# Fitting an antibody to the strands of PaaI

The surface covered by this antibody Fv is a stretch of strands and an adjoining loop on PaaI, a hydroxyphenylacetyl-CoA thioesterase from the Terrabacteria group. It is rich in acidic side chains, with leucines and a few basic residues among them.

Target: MRSDPYSEMLGMELLDIEPGYSRVSMVIRDDMFNFNDLPHGGAIFSLADVAFAAASNSHGIVSVALNMEISYLRSVPSGTRLLAEATEEHLGRRTALYHITVKSEEGDLIASCHGVVYRKKAKLLES

Starting antibody: VH: EVQLQESGPSLVKPSQTLSLTCSVTGDLVASSGRSWIRKFPGNKLEYMGYISLTGTTYYHPSLKSRISITRDTSKNQYYLQLNSVTTEDTATYYCASPSFNVWGAGTTVTVSS VL: DIVLTQSPATLSVTPGDSVSLSCRASQSIYIELHWYQQKSHESPRLLIKYASTRLSGIPSRFSGSGSGTDFTLSINSVETEDFGMYFCQQTIKDPYTFGGGTKLEIK

Predicted starting complex, target first:
């Protein structure tokens, strides 16, 4: 996770990882706002996606996204620390379902997301 | 499977420092943070704080001046230190995973002269 | 701090009854409300996450509902192993807080 240049570029920090679970933080910066002075949806989605990937791959089985759906619920000012939490709702042989929430340090729910992965046959290499 | 077990003294005198250990066993012992929660007489639960897998801490504001949460990853242990205890710190202390899916059995600490 | 008020404080029921436990938040916590069971001499057990998501291994007789400030845990056809304390918890804002609990006891 820390070796991912994209997440490092966005200033993401992996806080926790457990089987089927992750927590990731990011501070939303001025350069992550759109022309309407709202946080760019892509920045919010990127945070949710990193948490989703960490949680879905935590079992040692290579897992790739099949579908992600996100609802954007509230905006936040620049400088706000965001927390994404991914929780496994169902773990099948070939598929798994995750719920991801993005919330602010100030107590607002920013986004809610669901994602489905396809679980490949090959295991991840031990690190 | 991850298992958590709290250990430490059952009796501490007022003004002393309470020190507890959360021992972690299982497959993923070094890959997650740990939370500390306590339950007072009368069934009131209080989230005390946590330490992340990278060592970042969060402390409940009311405890911030006297709490310390640390870890030793080589021993798979997490520590709670609470300074200057009073009888109001009498409680059952738990450690838990960040997801709250795994809890230790708890250890009861009485603060009394 | 966000205050969670649970009611009733005690529910006395006969096995087979269906019950509802209430948790009310002092401000909106959206869906960041979680339910725990704690039996005597045991640690808390997480039952429901995000108001309505039942965790793996939790019997289907447990269900959660609500959003914003008003939340309900429902138990259809209470079984003898269900007696104990039930707590709600919010995680929208630090410090995380718990409700005062509802004791479910045999009549």
């Amino acid at each position: 996770m820390r070796s991912d240049p994209y997440s490092e570029m966005l200033g993401m920090e992996l806080l926790d990882i457990e089987p089927g679970y992750s927590r990731v933080s990011m501070v939303i910066r001025d350069d992550m706002f759109n022309f309407n002075d709202l946080p760019h949806g892509g920045a919010i989605f990127s945070l949710a996606d990193v948490a989703f990937a960490a949680a879905s791959n935590s079992h040692g089985i290579v897992s790739v996204a099949l579908n992600m759906e996100i609802s954007y619920l509230r905006s936040v000012p620049s400088g706000t620390r965001l927390l994404a939490e991914a929780t496994e709702e169902h773990l099948g042989r070939r598929t798994a379902l995750y719920h991801i929430t993005v919330k602010s340090e100030e107590g607002d729910l920013i986004a809610s997301c669901h994602g489905v992965v396809y679980r490949k046959k090959a295991k991840l290499l031990e690190s | 499977e991850v298992q958590l077990q709290e250990s430490g003294p059952s009796l501490v005198k007022p003004s002393q420092t309470l020190s507890l250990t959360c021992s972690v066993t299982g497959d993923l012992v070094a890959s997650s943070g740990r939370s500390w929660i306590r339950k007072f007489p009368g069934n009131k639960l209080e989230y005390m704080g946590y330490i992340s897998l990278t060592g970042t801490t969060y402390y409940h504001p009311s405890l911030k001046s006297r709490i310390s949460i640390t870890r030793d990853t080589s021993k798979n242990q997490y520590y709670l230190q609470l300074n200057s205890v009073t009888t109001e710190d009498t409680a059952t202390y738990y450690c838990a995973s960040p997801s709250f899916n795994v809890w230790g059995a708890g250890t009861t600490v009485t603060v009394s002269s | 701090d966000i205050v969670l008020t649970q009611s009733p404080a005690t529910l006395s029921v006969t096995p087979g009854d269906s019950v509802s436990l209430s948790c009310r938040a002092s401000q909106s916590i959206y869906i960041e409300l979680h339910w725990y069971q704690q039996k005597s001499h045991e640690s808390p057990r997480l039952l429901i996450k995000y108001a309505s998501t039942r965790l793996s291994g939790i019997p289907s007789r447990f269900s959660g509902s609500g959003s914003g400030t008003d939340f309900t845990l429902s138990i259809n056809s209470v079984e003898t192993e269900d007696f104990g304390m039930y707590f709600c918890q919010q995680t929208i804002k630090d410090p995380y807080t718990f409700g005062g609990g509802t004791k479910l006891e045999i009549k």

All structures and outcomes here come from computed models of the complex, not from measurements. Antibody residues are marked VH or VL and numbered sequentially along each chain; unmarked residues belong to the target. Each variant is made from and compared with the reference, the best design so far.

## VH S97->H and VL T53->Y

VH S97 grazes E18, and VL T53 rests against E89. What happens when both become rings?

Prediction: The variant badly underperforms in silico. No reliable pose emerges, so crowding is only a possible explanation.

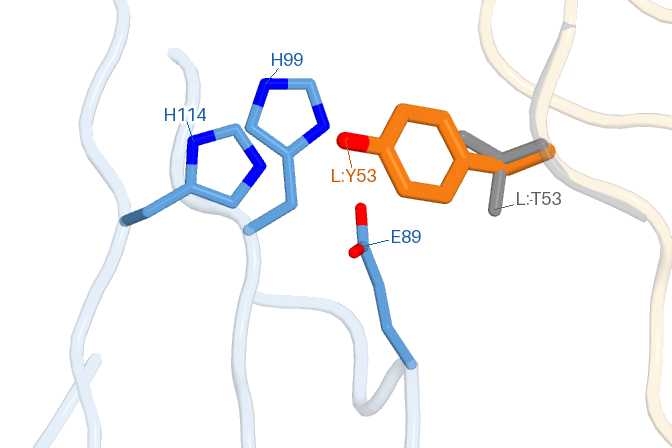
VL T53->Y overlaid on the reference pose near E89, H99 and H114, with the old side chain gray, the new orange and target residues blue. Only one of the repeated predictions is pictured each time, with dashes for its possible hydrogen bonds; the text counts only contacts that most of the models share.

## VH G33->H and VL I92->V

The backbone of VH G33 hydrogen-bonds to D16, while VL I92 lies against K103 and loop residues G107 to L109. How does enlarging one and trimming the other play out?

Prediction: The predicted effect is strongly negative, and the complex is uncertain. Histidine may not fit where glycine approaches the strand.

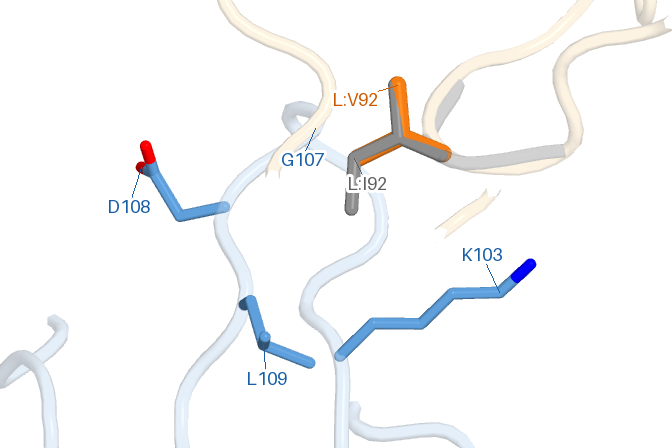
VL I92->V overlaid on the reference pose near K103, G107 and L109.

## VH S32->T and VH G33->N

VH S32 lightly touches D16, I17 and E18, next to the bond from VH G33 to D16. Do larger polar groups suit CDR-H1?

Prediction: This variant is predicted to bind much more weakly. It cannot be placed reliably, and losing glycine is again a plausible cause.

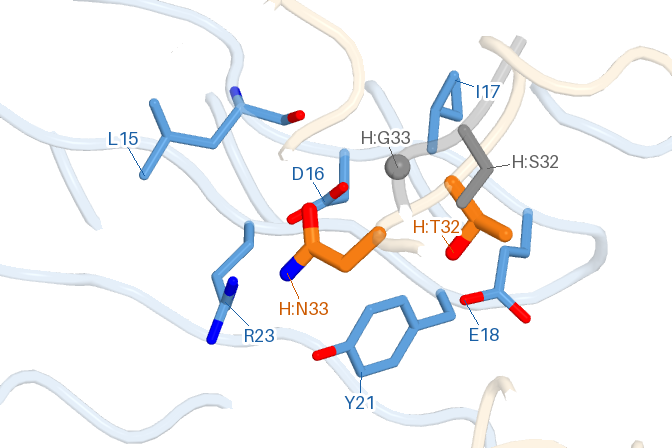
VH S32->T and VH G33->N overlaid on the reference pose near D16, I17 and E18.

## VH P98->Y and VL Y96->E

VH P98 sits against D16, and VL Y96 hydrogen-bonds to R23. What do a bulky ring and an acid bring?

Prediction: The pair underperforms heavily in silico, with no dependable pose. Glutamate could pair with arginine, but nearby acids may repel it.

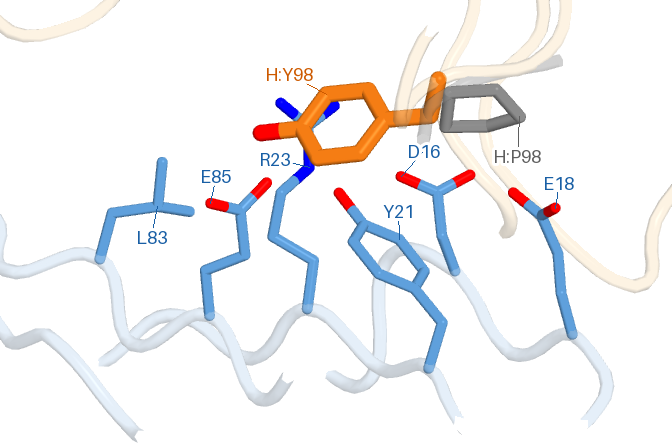
VH P98->Y overlaid on the reference pose near D16, Y21 and R23.

## VH T54->I and VL Y96->F

VH T54 hydrogen-bonds to E13, as VL Y96 does to R23. What if both become nonpolar?

Prediction: Much weaker binding is predicted. The new contacts are uncertain, though either missing hydroxyl could contribute.

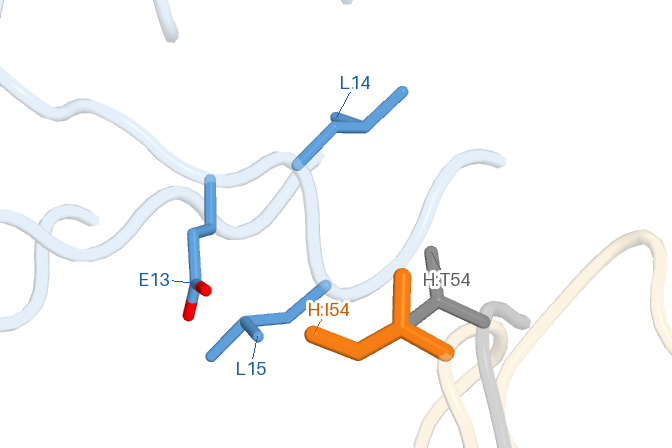
VH T54->I beside E13, L14 and L15.

## VH S32->N and VL Y30->F

VH S32 skims D16 to E18. VL Y30 lies against D108 and L109 and hydrogen-bonds to D108. How do an added amide and a removed tyrosine hydroxyl fare?

Prediction: The predicted effect is sharply negative. Without a trustworthy pose, contacts cannot explain why.

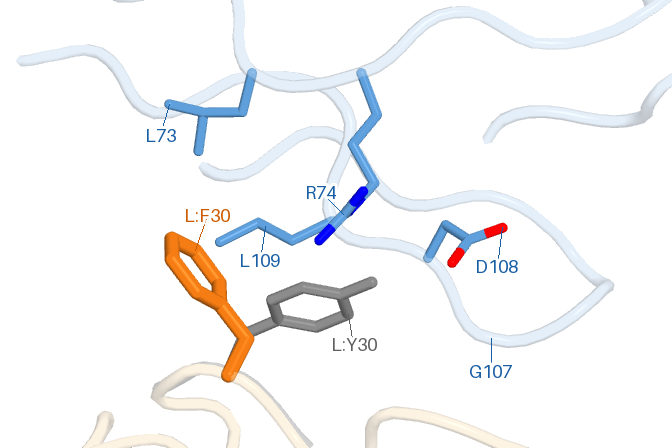
VL Y30->F overlaid on the reference pose near D108 and L109.

## VH S99->Q and VL I92->L

VH S99 touches Y21 and bonds to E18 through both backbone and side chain; VL I92 meets K103 and the loop. What follows from lengthening one and rebranching the other?

Prediction: The variant greatly underperforms in silico and has no clear placement. Glutamine may be too long to reproduce serine's hold on E18.

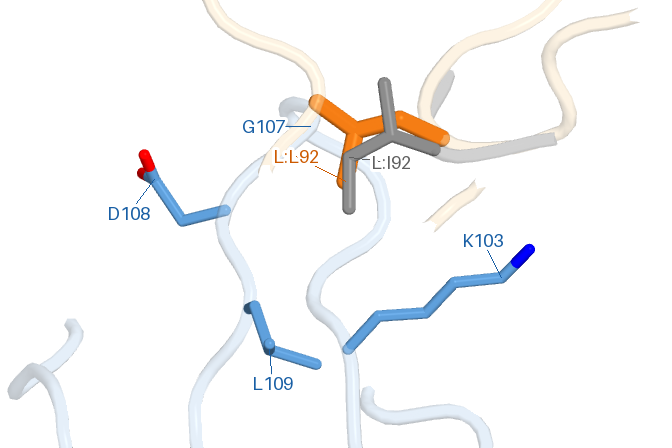
VL I92->L overlaid on the reference pose near K103, G107 and L109.

## VH L28->F and VL T91->V

VH L28 has no lasting target contact, and VL T91 bonds to K103 through its backbone. Do these side chains matter?

Prediction: The variant is predicted to bind more tightly and becomes the reference. VL V91 keeps the backbone bond, and VH F28 still makes no steady contact. The contacts leave the gain unexplained; either substitution might support a loop's shape.

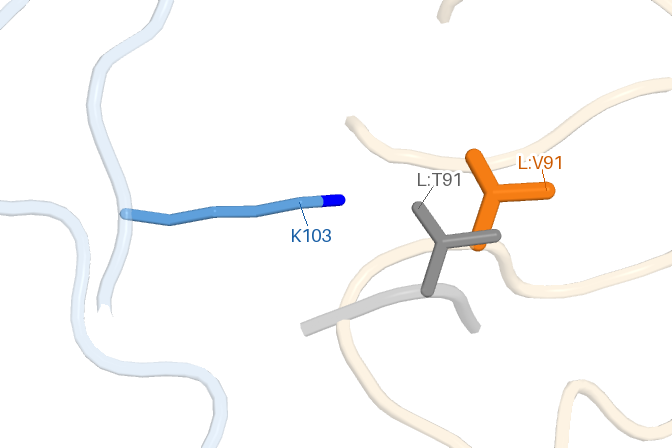
VL T91->V beside K103.

## VH P98->G and VL Y30->S

In the reference, VH P98 rests on D16 and VL Y30 on L109. What does shrinking both do?

Prediction: The predicted effect is negative. VH G98 gains a backbone bond to E18, and VH Y50 bonds to the L15 backbone, but VL S30 loses steady contact and VL Y50 loses its bond to E85. The losses, perhaps with added flexibility, seem to outweigh the gains.

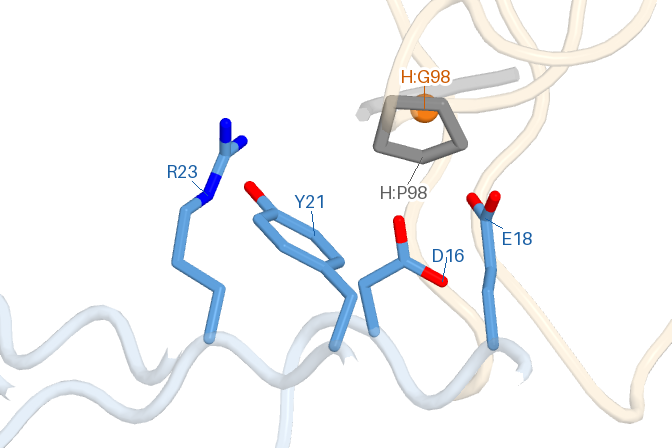
VH P98->G beside D16, E18, Y21 and R23.

## VH L53->T and VL I31->P

VH L53 covers L14, L15 and D16 and pairs backbones with L15. VL I31 just brushes H99. How do threonine and proline compare?

Prediction: They are predicted to make the antibody bind far more weakly. VH T53 keeps the backbone bond but covers only L15, VL P31 has no steady contact, and VL Y30 leaves L109. Reduced hydrophobic packing is a likely cause.

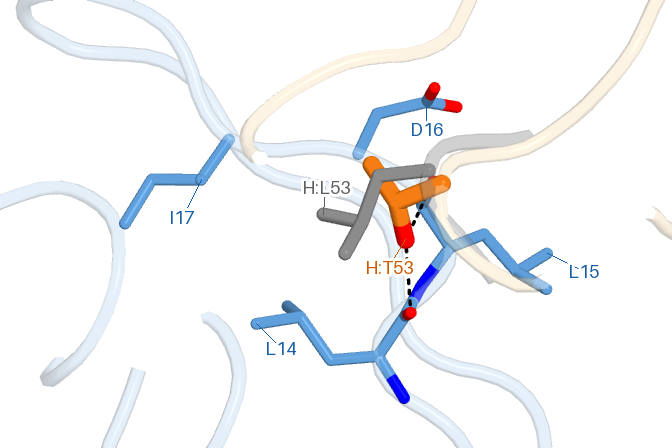
VH L53->T beside L14, L15 and D16.

## VH Y50->L and VL T53->K

VH Y50 hydrogen-bonds to R23, and VL T53 now only grazes E89. What comes of removing that tyrosine while placing a positive charge near the acid?

Prediction: In silico, the variant underperforms by a wide margin. No reliable pose supports a new salt bridge, and leucine's inability to bond to R23 may matter.

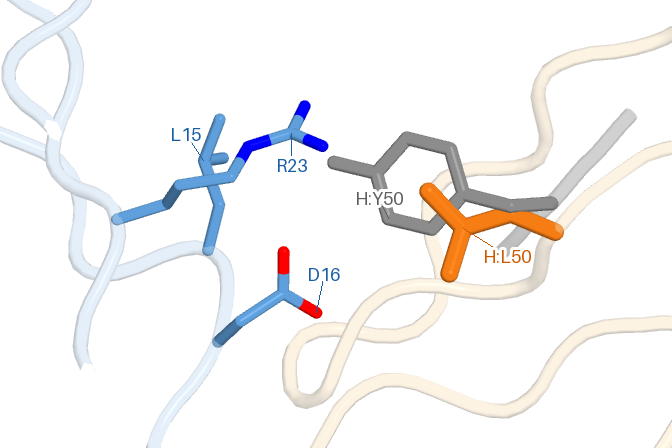
VH Y50->L beside L15, D16 and R23.

## VH L53->F and VL Y30->W

VH L53 lies along L14 to D16, and VL Y30 against L109. Do these leucine patches suit larger aromatics?

Prediction: The predicted effect is strongly negative, leaving the pose unresolved. Either ring may be too bulky for its site.

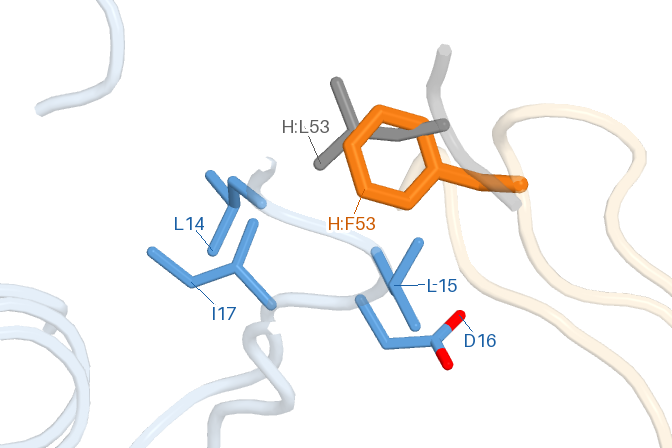
VH L53->F beside L14, L15 and D16.

## VH N101->S and VL Y50->F

VH N101 makes no steady contact, while VL Y50 bonds to E85 and leans on T87. What if the first gains a hydroxyl and the second loses one?

Prediction: This variant outperforms in silico, and both substitutions join the reference. VH S101 hydrogen-bonds to E18, and VL F50 rests against E85 and T87. The new bond, the ring's packing or both could be responsible.

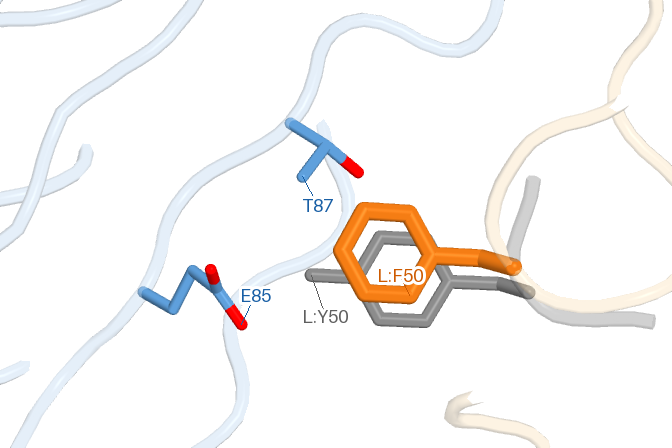
VL Y50->F beside E85 and T87.

## VH S99->T and VL Y30->N

VH S99 holds E18 and touches Y21. VL Y30 now contacts H99 and L109 and bonds to S112. How do an extra methyl and a small amide fare?

Prediction: Binding is predicted to be much weaker. VH T99 keeps its bonds and presses on E18, but VH S97 loses its own E18 bond. VL N30 scarcely reaches L109, and VL F50 leaves E85. Crowding around E18 or lost aromatic packing may be to blame.

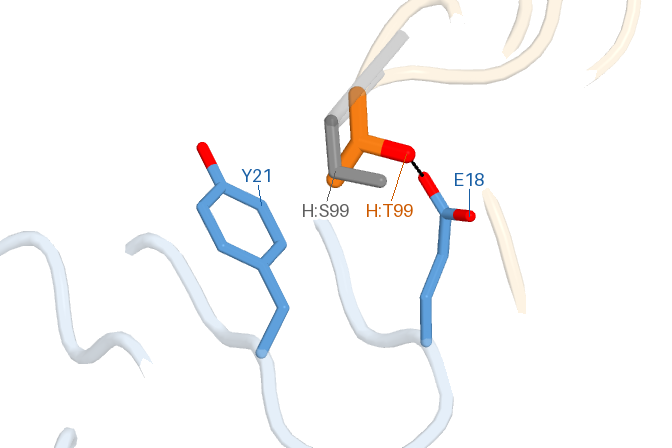
VH S99->T beside E18 and Y21.

## VH G33->K and VH Y50->W

VH G33 bonds to D16 through its backbone, and VH Y50 now only skims L15, D16 and R23. What do lysine and a broader ring offer here?

Prediction: The pair underperforms severely in silico, with no credible pose. Although lysine complements D16 in charge, the glycine site may lack room for it.

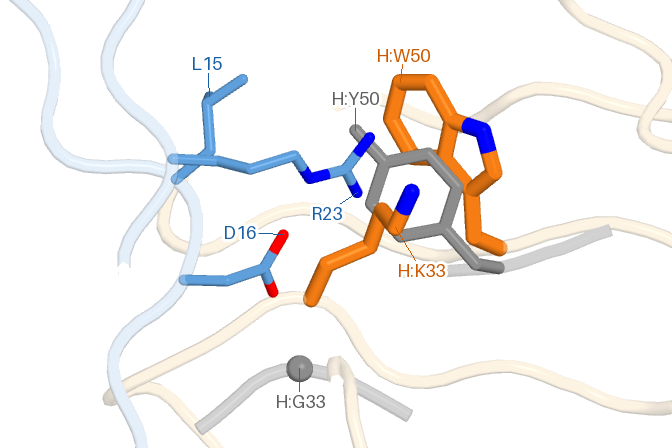
VH G33->K and VH Y50->W overlaid on the reference pose near L15, D16 and R23.

## VH T54->D and VL I31->T

VH T54 touches and hydrogen-bonds to E13, while VL I31 rests against H99. What happens with an acid and a small polar residue instead?

Prediction: The predicted effect is positive, so both substitutions are kept. Yet VH D54 sits near the like-charged E13, VH T56 loses its E13 bond, and VL T31 has no steady contact. These contacts do not explain the improvement.

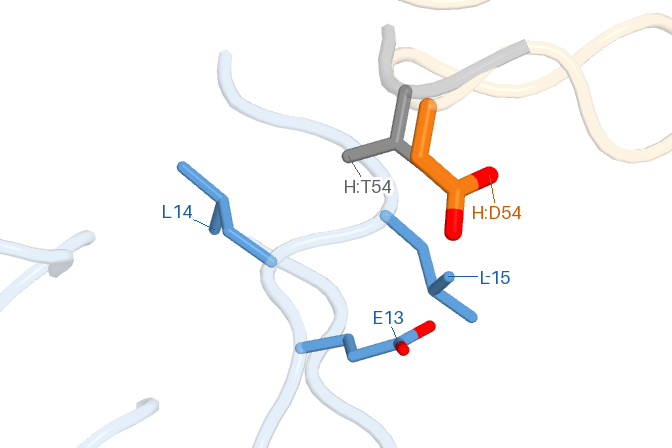
VH T54->D beside E13, L14 and L15.

## The resulting design

The best design carries VH L28->F, VH T54->D, VH N101->S, VL I31->T, VL Y50->F and VL T91->V. It far outperforms the starting antibody in silico, with a confidently modelled interface.

Final antibody: VH: EVQLQESGPSLVKPSQTLSLTCSVTGDFVASSGRSWIRKFPGNKLEYMGYISLDGTTYYHPSLKSRISITRDTSKNQYYLQLNSVTTEDTATYYCASPSFSVWGAGTTVTVSS VL: DIVLTQSPATLSVTPGDSVSLSCRASQSIYTELHWYQQKSHESPRLLIKFASTRLSGIPSRFSGSGSGTDFTLSINSVETEDFGMYFCQQVIKDPYTFGGGTKLEIK

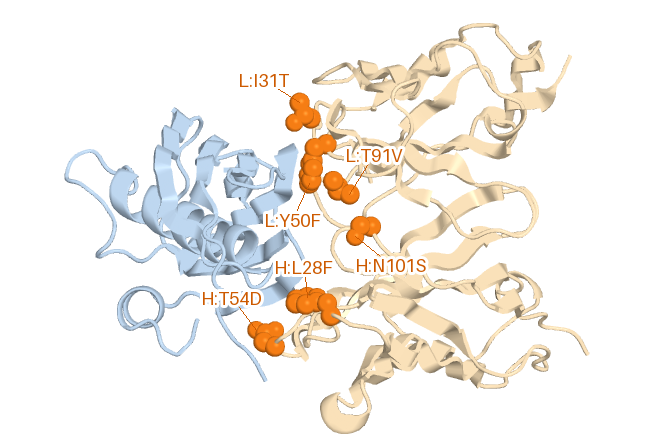
The final complex, with the target pale blue, the antibody pale orange and substituted side chains as orange spheres.

## What this target wants

The predictions favor small hydrogen-bonding residues against the acidic strand: serines at VH 97, 99 and 101 around E18, and glycine at VH 33, whose backbone reaches D16. They favor hydrophobic packing from VH L53 on L14 and L15, VH P98 on D16 and E18, VL Y30 on L109, and VL F50 on E85 and T87. VH Y50 supplies a hydroxyl for R23, while the backbones of VL V91 and VL I92 hold K103.

They disfavor enlarging VH G33 or VH S99, replacing VH L53 or VL Y30, and choosing residues by opposite charge alone. Because every substitution came with a partner, these preferences are inferences from pairs, and none is established on its own.